# Redesigning a nanobody against a restriction endonuclease domain

The target was a restriction endonuclease domain-containing protein from Acidobacteriota, and the chain used may be just one domain of it.

Target sequence: MKKFEEVLALYRRHGWQLARVLMSEESRGGLPQSVGVGADLFGDVPVNESVVDAMWFRREAQEGREAWELRLVGDPPFALLEVFEPDEAEEDREDVRREMEARLRERAAPPA

The binder was a nanobody of 113 residues.

Starting sequence: QVQLQESGGGLVQAGGSLRLSCAASGNISSINEIGWYRQAPGKEREFVAAIYTNGVRFYADSVKGRFTISRDNAKNTVYLQMNSLKPEDTAVYYCASGLTDYWGQGTQVTVSS

Backbone model:
């Protein structure tokens, strides 16, 4: 949980907005179980269960583009970046984001 | 580990130009971006510009149109060209991979009126 706070603060200082959180069952087990946990840190940003701990950030880029970065919460730092054109359909953007999540999981997977 | 070293700071009159350089060394393949941040006396550090390895660039609104970030991949060096400088641009400028928390030592830029 401390690492999520650190990454969030870092990205906000650099002009990124938190869009989504991926949280492993292991990391969720470390959360306080009180009502509103995560709401203070993440607000109403969706928190989805995943096999990895990661955070999606977005920010406006030039010419109406939108940048999305998927950041692994852990060490060493790792992230994937994609920039979407303003006329790309949301379903196409979501397909790309799902592929990025798959690549992040592959990168973070322990050896068998 | 990544090491970042700034150079090119100095004193310049308002309306003038300076070019800052940031030389990167070490495990630079582990970072996706290098940028510039600045901190004026008594103020918090603020974002100025960043360039990603894929060429995507970001600028703070306060510097758009006046500052240009670029990189020379052969030299592992990132540049900040600062034109039309104003006294409010006076600050210590830091080169950083801010998203991985690697920071340079800072270089002073002073713009006199």
């Amino acid at each position: 949980m401390k690492k999520f706070e650190e990454v969030l603060a870092l990205y906000r200082r650099h002009g990124w907005q938190l869009a989504r959180v991926l949280m492993s069952e292991e990391s969720r087990g470390g959360l306080p179980q009180s009502v509103g946990v995560g709401a203070d840190l993440f607000g109403d940003v969706p928190v989805n269960e995943s096999v990895v701990d990661a955070m999606w950030f977005r920010r406006e880029a030039q010419e109406g583009r939108e940048a999305w970065e998927l950041r692994l919460v852990g060490d060493p730092p790792f992230a994937l970046l994609e920039v979407f054109e303003p006329d790309e359909a949301e379903e196409d953007r979501e397909d790309v984001r799902r592929e990025m999540e798959a690549r992040l999981r592959e990168r973070a997977a322990p050896p068998a | 580990q990544v090491q970042l070293q700034e150079s090119g700071g100095g004193l310049v009159q308002a309306g003038g130009s300076l070019r800052l350089s940031c030389a990167a060394s070490g495990n630079i393949s582990s970072i996706n971006e290098i940028g510039w941040y600045r901190q004026a006396p008594g103020k918090e550090r603020e974002f100025v510009a960043a360039i990603y390895t894929n060429g995507v660039r970001f600028y703070a609104d306060s510097v758009k149109g006046r500052f240009t970030i670029s990189r020379d991949n052969a030299k592992n060096t990132v540049y900040l060209q600062m034109n039309s400088l104003k006294p409010e641009d006076t600050a210590v400028y830091y080169c950083a991979s801010g998203l991985t928390d690697y920071w340079g030592q800072g270089t002073q830029v002073t713009v006199s009126s």

The site spanned a target helix bearing Leu10, Tyr11 and His14, the loop residues Trp16 and Pro77, and strands running through Arg59 to Arg71 and Phe78 to Val83. All structures and binding outcomes here were predicted by computer, and none was measured.

Each mutant was built on the best design so far, the baseline, and compared with it. Changed residues are always the binder's, and the residues they touch are the target's. Numbering is sequential along each chain, not by an antibody scheme.

## Ile31Thr, Gly98Leu, Leu99Val

The first mutant changed one residue in CDR1 and two in CDR3. Their original contacts were unknown, because the starting design could not be placed reliably on the target.

Predicted binding improved, and this became the baseline. Leu98 lay against Leu10, Tyr11 and His14, Val99 met Pro77, and Thr31 found no lasting partner. Leucine probably gave the target helix a nonpolar surface that glycine could not.

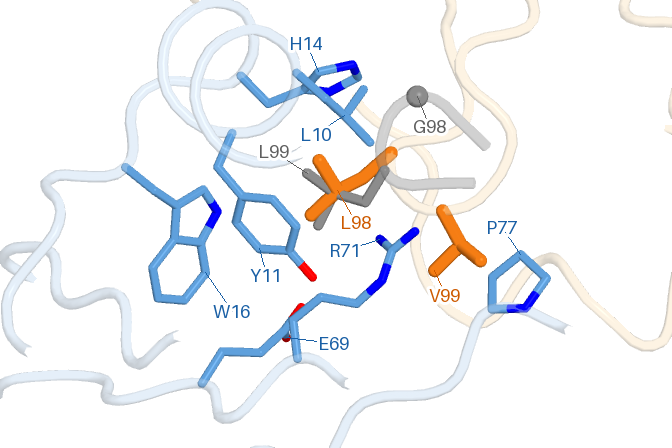
Leu99Val and Gly98Leu near target Leu10, Tyr11, His14 and Pro77, with old side chains gray, new ones orange and target residues blue. Only one of the repeated predictions is pictured each time, with dashes for its possible hydrogen bonds; the discussion ignores those that don't recur across predictions.

## Tyr52Phe, Leu98Phe, Asp101Asn

In CDR2, Tyr52 rested on Trp16 and Leu81 and hydrogen-bonded to Glu69. Leu98 sat on the helix, while Asp101 touched Leu10 and formed a salt bridge with Arg13.

This was a poorer predicted binder, with no dependable pose. A lost hydroxyl, a lost charge or a bulky ring against the helix could each have contributed.

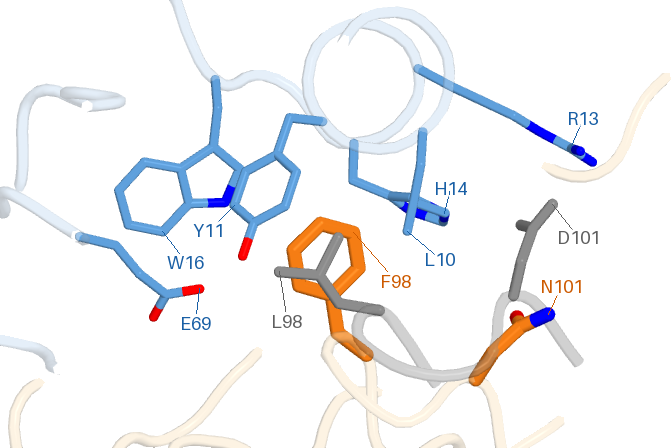
Leu98Phe and Asp101Asn beside target Leu10, Tyr11, Arg13 and His14.

## Ser97Tyr, Asp101Glu

Both changes fell in CDR3, where Ser97 grazed His14 and Asp101 paired with Arg13.

Predicted binding was reduced, and no clear placement emerged. The negative charge was preserved, so the trouble may have been glutamate's extra length or tyrosine's bulk.

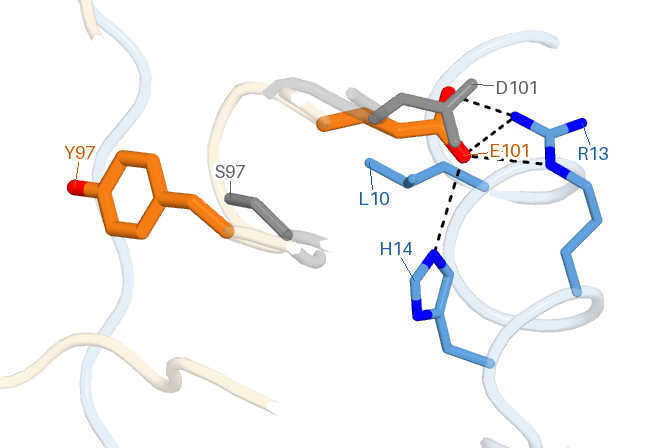
Asp101Glu and Ser97Tyr with target Leu10, Arg13 and His14.

## Asn54Val, Phe58Glu, Ser97His

Asn54 brushed Leu81 and Ser97 brushed His14, whereas Phe58 of CDR2 lay across target Arg59, Ala61 and Ala67.

The mutant fell below the baseline in predicted binding, and its position was uncertain. Glutamate might seem to suit an arginine, but it probably replaced a ring poorly over the alanines.

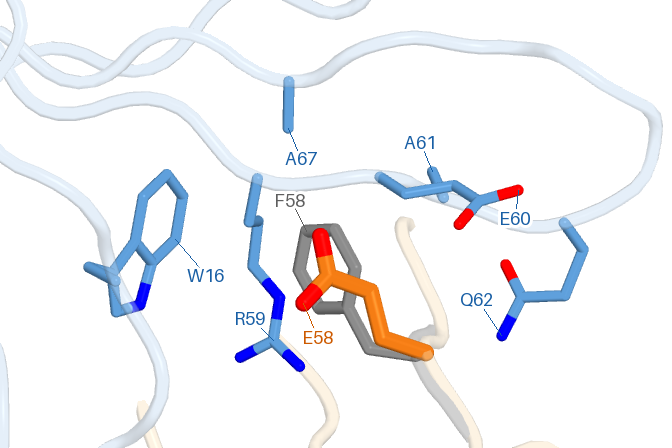
Phe58Glu, overlaid on the earlier design's pose, near target Arg59, Ala61 and Ala67.

## Tyr52Met, Ser97Trp, Leu98Tyr

These changes replaced the binder's partner for Glu69, the small serine near His14 and the leucine on the helix.

The result was a poorer predicted binder that could not be docked convincingly. Adjacent large rings may have crowded the helix.

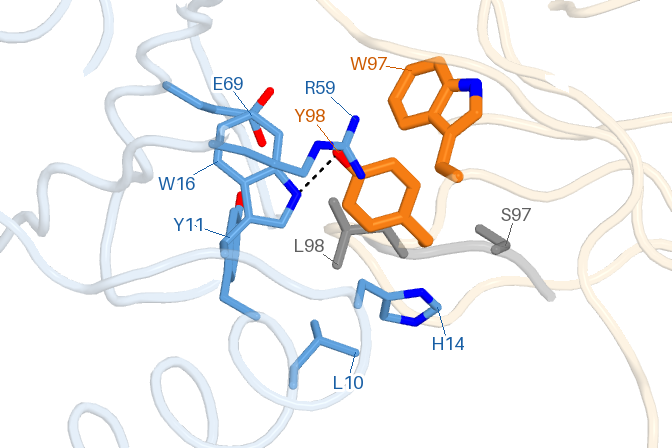
Leu98Tyr and Ser97Trp among target Leu10, Tyr11, His14 and Trp16.

## Arg57Gly, Phe58Tyr, Asp101Ile

Binder Arg57 made a backbone hydrogen bond with Gln62, Phe58 covered the strands, and Asp101 held Arg13.

Predicted binding dropped sharply, leaving no trustworthy pose. Isoleucine cannot form a salt bridge, and glycine may have loosened CDR2 just beside the altered ring.

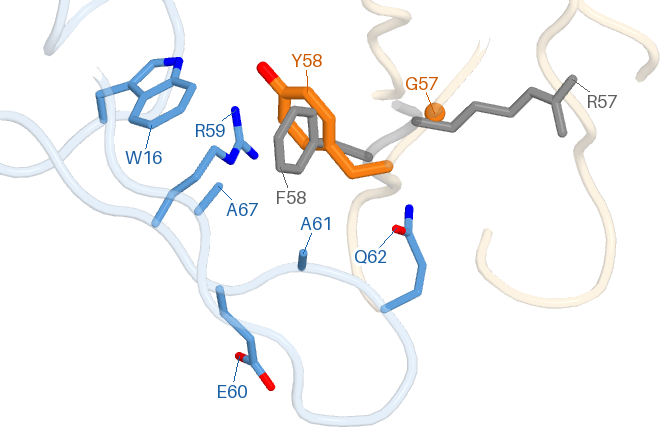
Phe58Tyr and Arg57Gly, overlaid on the earlier design's pose, by target Arg59, Ala61 and Gln62.

## Asn32Arg, Arg57Ile, Leu98Gly

Asn32 of CDR1 only skimmed Ala79. Arg57 bonded to Gln62, and Leu98 contacted Leu10, Tyr11 and His14.

Predicted binding declined, and the complex was poorly defined. Returning to glycine stripped away the side chain facing the helix, a likely cause.

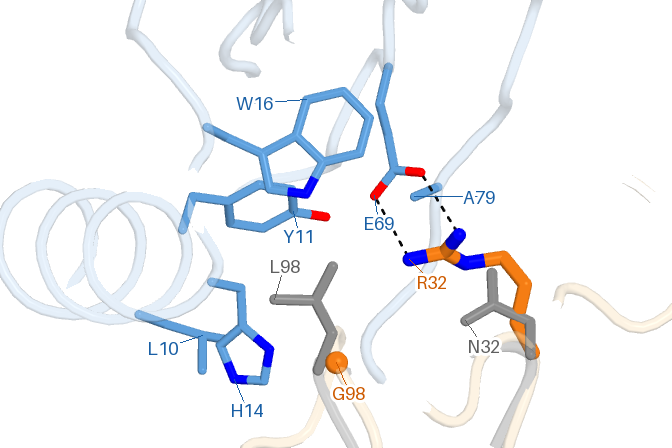
Leu98Gly and Asn32Arg with target Leu10, Tyr11, His14 and Ala79.

## Glu33Asp, Arg57Phe, Tyr59Phe

Glu33 of CDR1 made slight contact with His14, while Arg57 and Tyr59 of CDR2 both engaged Gln62.

Predicted binding was essentially unchanged, so the baseline stayed. Both phenylalanines merely grazed Gln62, and Asp33 had no steady partner. Binder Val99 gained Ala79, while framework Tyr37 lost its hydrogen bond to His14. The Gln62 contacts appeared to matter little.

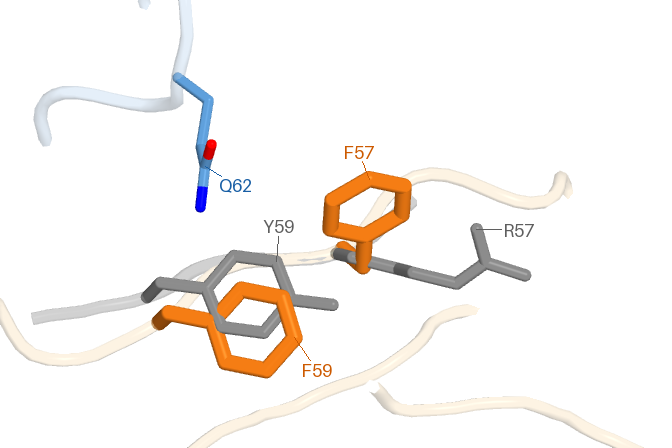
Arg57Phe and Tyr59Phe next to target Gln62.

## Asn32Asp, Tyr52Arg, Phe58Thr

Asn32 lay at the edge of Ala79, Tyr52 reached Trp16, Glu69 and Leu81, and Phe58 covered target Arg59, Ala61 and Ala67.

This mutant was predicted to bind less well and had no settled orientation. Trading both rings for polar side chains probably left nonpolar target surface uncovered.

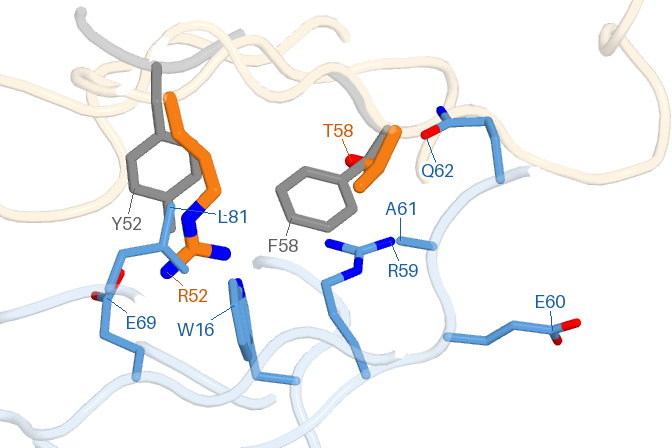
Tyr52Arg and Phe58Thr, overlaid on the earlier design's pose, near target Trp16, Ala61, Glu69 and Leu81.

## Tyr59Arg, Ala96His

Binder Tyr59 leaned on Gln62, and Ala96 of CDR3 scarcely reached His14.

Predicted binding improved greatly, making this the new baseline. His96 now packed against His14, binder Arg59 only brushed Gln62, and binder Ser30 gained a hydrogen bond to the backbone of Pro77. The larger ring plausibly filled a gap at the helix, though neither change was tested alone.

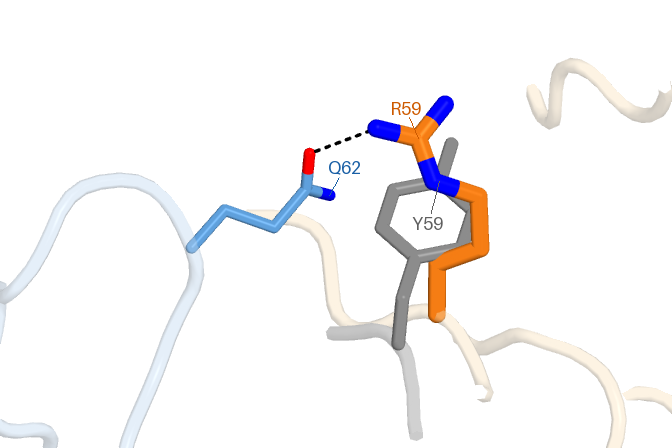
Tyr59Arg beside target Gln62.

## Thr31Ile, Arg57Thr, Val99Leu

Thr31 had no regular partner, and Arg57 now just grazed Gln62. Val99 touched Pro77 and Phe78 and made a backbone hydrogen bond with Arg71.

Predicted binding held about level, and the changes were not kept. Ile31 and Thr57 behaved like their predecessors, and Leu99 packed on Arg71, Pro77 and Phe78. The Ser30 bond disappeared, as did binder Val56's contact with Leu81 and Phe58's with Trp16. Restoring the original residues at 31 and 99 at no clear cost suggested that Leu98 had driven the first gain.

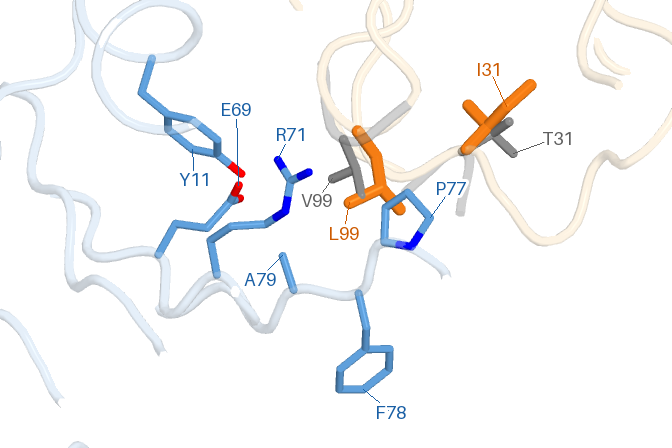
Val99Leu and Thr31Ile with target Arg71, Pro77 and Phe78.

## Asn54Met, Arg57Lys, Leu98Pro

Asn54 and Arg57 lightly touched Leu81 and Gln62, respectively. Leu98 by now reached Trp16 as well as the helix.

This was a much poorer predicted binder, with no reliable placement. Proline lacks leucine's reach and constrains the backbone, so it may have distorted CDR3.

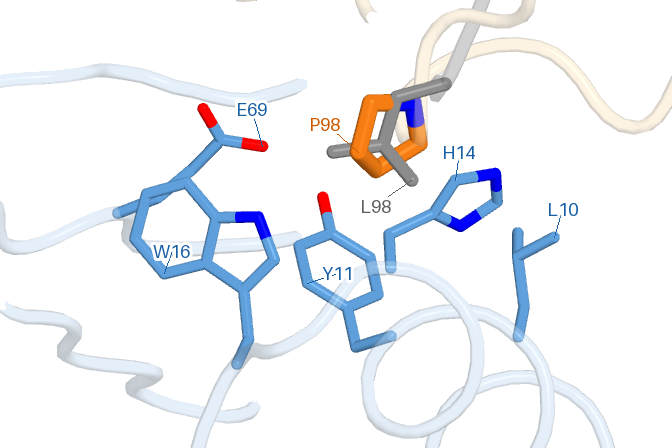
Leu98Pro facing target Leu10, Tyr11, His14 and Trp16.

## Arg59Tyr, Leu98Gly, Val99Pro

Binder Arg59 was barely in contact with Gln62, while Leu98 and Val99 spanned the surface from the helix to Phe78.

Predicted binding was greatly reduced, and the pose became indeterminate. Glycine presumably gave up the helix packing, and proline, lacking an amide hydrogen, may have broken the bond with Arg71.

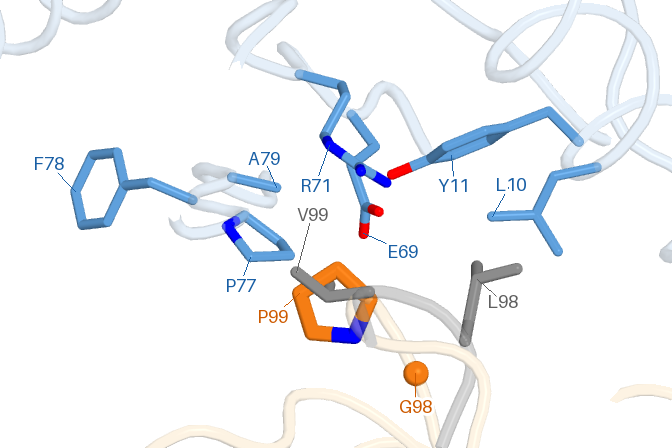
Val99Pro and Leu98Gly near target Leu10, Tyr11, Arg71 and Pro77.

## Tyr52Arg, Leu98Trp

Tyr52 and Leu98 both bordered Trp16, with the tyrosine also on Glu69 and Leu81 and the leucine on the helix.

The mutant was a far poorer predicted binder and lacked a credible pose. Tryptophan was probably too large for leucine's space, and arginine may have suited Leu81 badly.

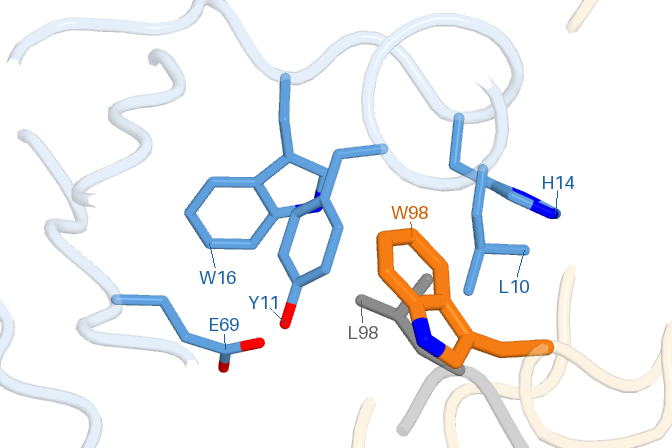
Leu98Trp amid target Leu10, Tyr11, His14 and Trp16.

## Arg59Leu, His96Phe

Binder Arg59 skirted Gln62, and His96 lay against His14.

Predicted binding was reduced. Leu59 and Phe96 kept those same contacts, which therefore did not explain the loss. Histidine's polarity or arginine's charge may have mattered.

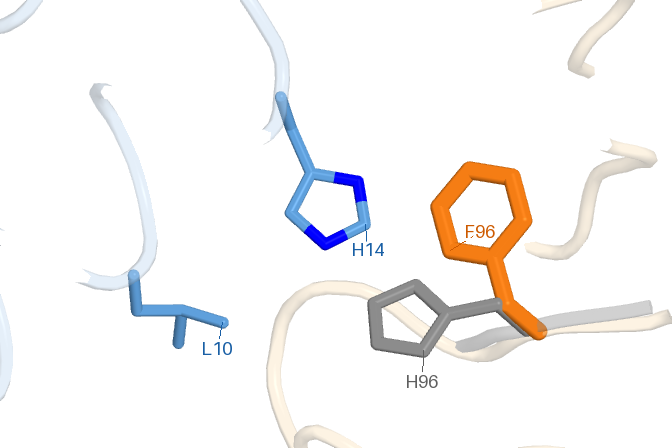
His96Phe with target Leu10 and His14.

## Tyr52Asn, Thr100Met, Asp101Glu

Tyr52 packed on Trp16 and Leu81 and bonded to Glu69. In CDR3, Thr100 grazed Pro77, and Asp101 met Leu10 and Arg13.

Predicted binding fell steeply. Asn52 retained only Leu81, Met100 still grazed Pro77, and Glu101 kept Leu10 without the salt bridge. Binder Glu33 gained a hydrogen bond to Trp16, but the Ser30 bond and Val56's contact with Leu81 vanished. Leaving both Glu69 and Arg13 without their partners may have been costly.

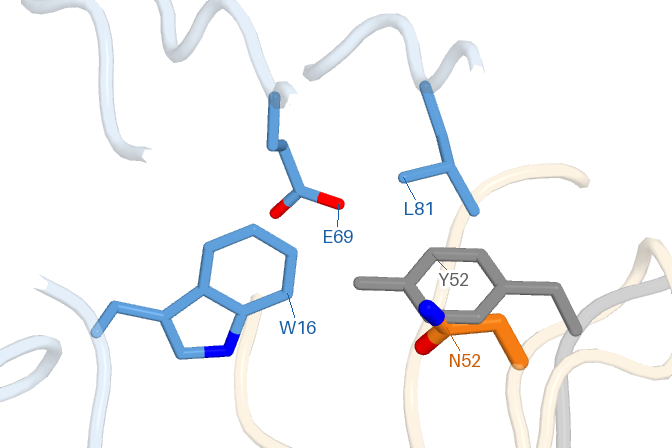
Tyr52Asn by target Trp16, Glu69 and Leu81.

## Val56Met, Arg59Gly, Leu98Ile

Val56 of CDR2 sat on Leu81 and Val83, binder Arg59 brushed Gln62, and Leu98 touched the helix and Trp16.

A large drop in predicted binding followed. Met56 contacted Ala61, Ala67 and Val83, Gly59 touched nothing consistently, and Ile98 kept the helix but missed Trp16. Binder Tyr52 parted from Glu69, and Ser30 from Pro77. Even isoleucine's different branching may have spoiled the fit, though the other changes could share the blame.

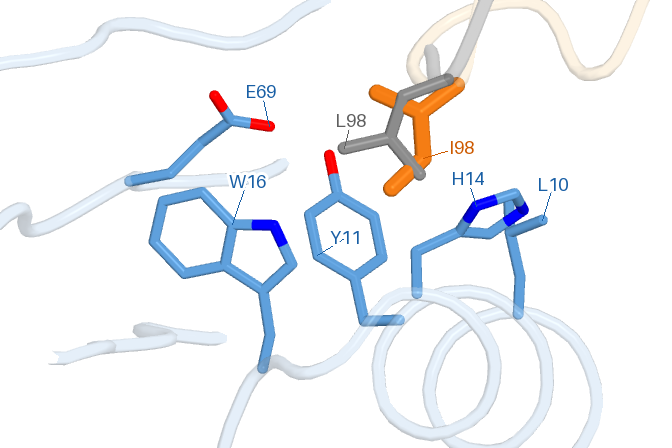
Leu98Ile against target Leu10, Tyr11, His14 and Trp16.

## Tyr52Leu, Gly55Ser, Arg57Thr

All these changes lay in CDR2. Tyr52 engaged Trp16, Glu69 and Leu81, Gly55 had no stable contact, and Arg57 grazed Gln62.

This was a much better predicted binder and became the baseline. Leu52 touched only Leu81, while Ser55 and Thr57 added no contacts. However, binder Asn32 now bonded to Glu69 and packed on Leu81, and Glu33 bonded to Trp16. The Ser30 bond, Val56's contact with Leu81 and Phe58's with Trp16 were lost. The smaller leucine may have let CDR1 take over tyrosine's polar role, although that change was not isolated.

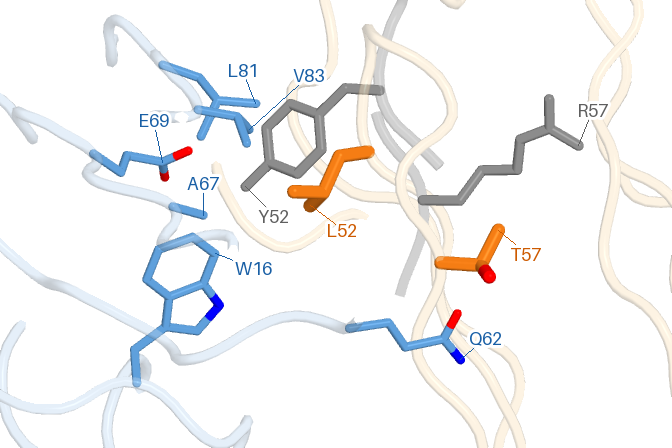
Tyr52Leu and Arg57Thr with target Trp16, Gln62, Glu69 and Leu81.

## The final design and the target's preferences

That last mutant was the best overall, with a confidently modelled interface and far better predicted binding than the start. It carried Ile31Thr, Tyr52Leu, Gly55Ser, Arg57Thr, Tyr59Arg, Ala96His, Gly98Leu and Leu99Val.

Final sequence: QVQLQESGGGLVQAGGSLRLSCAASGNISSTNEIGWYRQAPGKEREFVAAILTNSVTFRADSVKGRFTISRDNAKNTVYLQMNSLKPEDTAVYYCHSLVTDYWGQGTQVTVSS

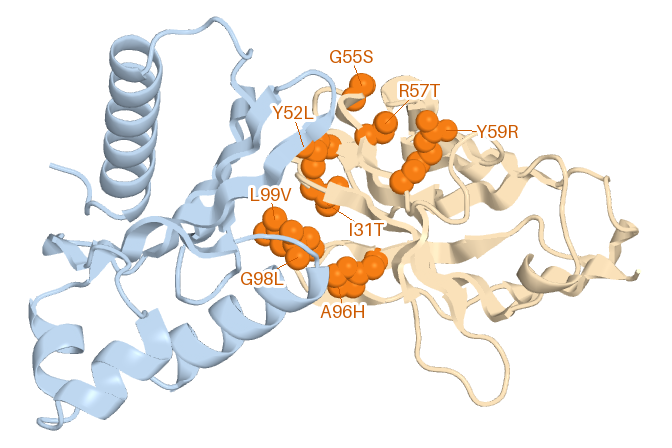
The whole final complex, with the target pale blue, the binder pale orange and side chains that differ from the start as orange spheres.

At the target helix, the predictions favored binder Leu98 against Leu10, Tyr11, His14 and nearby Trp16, with His96 and framework Tyr37 and Trp103 surrounding His14. Asp101 was best left in place on Leu10, although its salt bridge was not a feature of the final model. Position 99 accepted valine or leucine over Pro77 and Phe78.

On the strands, they favored nonpolar cover: binder Leu52 on Leu81, Val56 on Val83, and Phe58 on target Arg59 and Ala61. Polar groups needed partners too, with binder Asn32 bonding to Glu69 and the Ala79 backbone, and Glu33 pairing with Trp16 and target Arg59.

Binder positions 31 and 57 seemed more forgiving. The predictions argued against rings at 97, any tested replacement for Leu98, Phe58 or Asp101, and leaving target Glu69 unpaired, though each of these came bundled with other changes.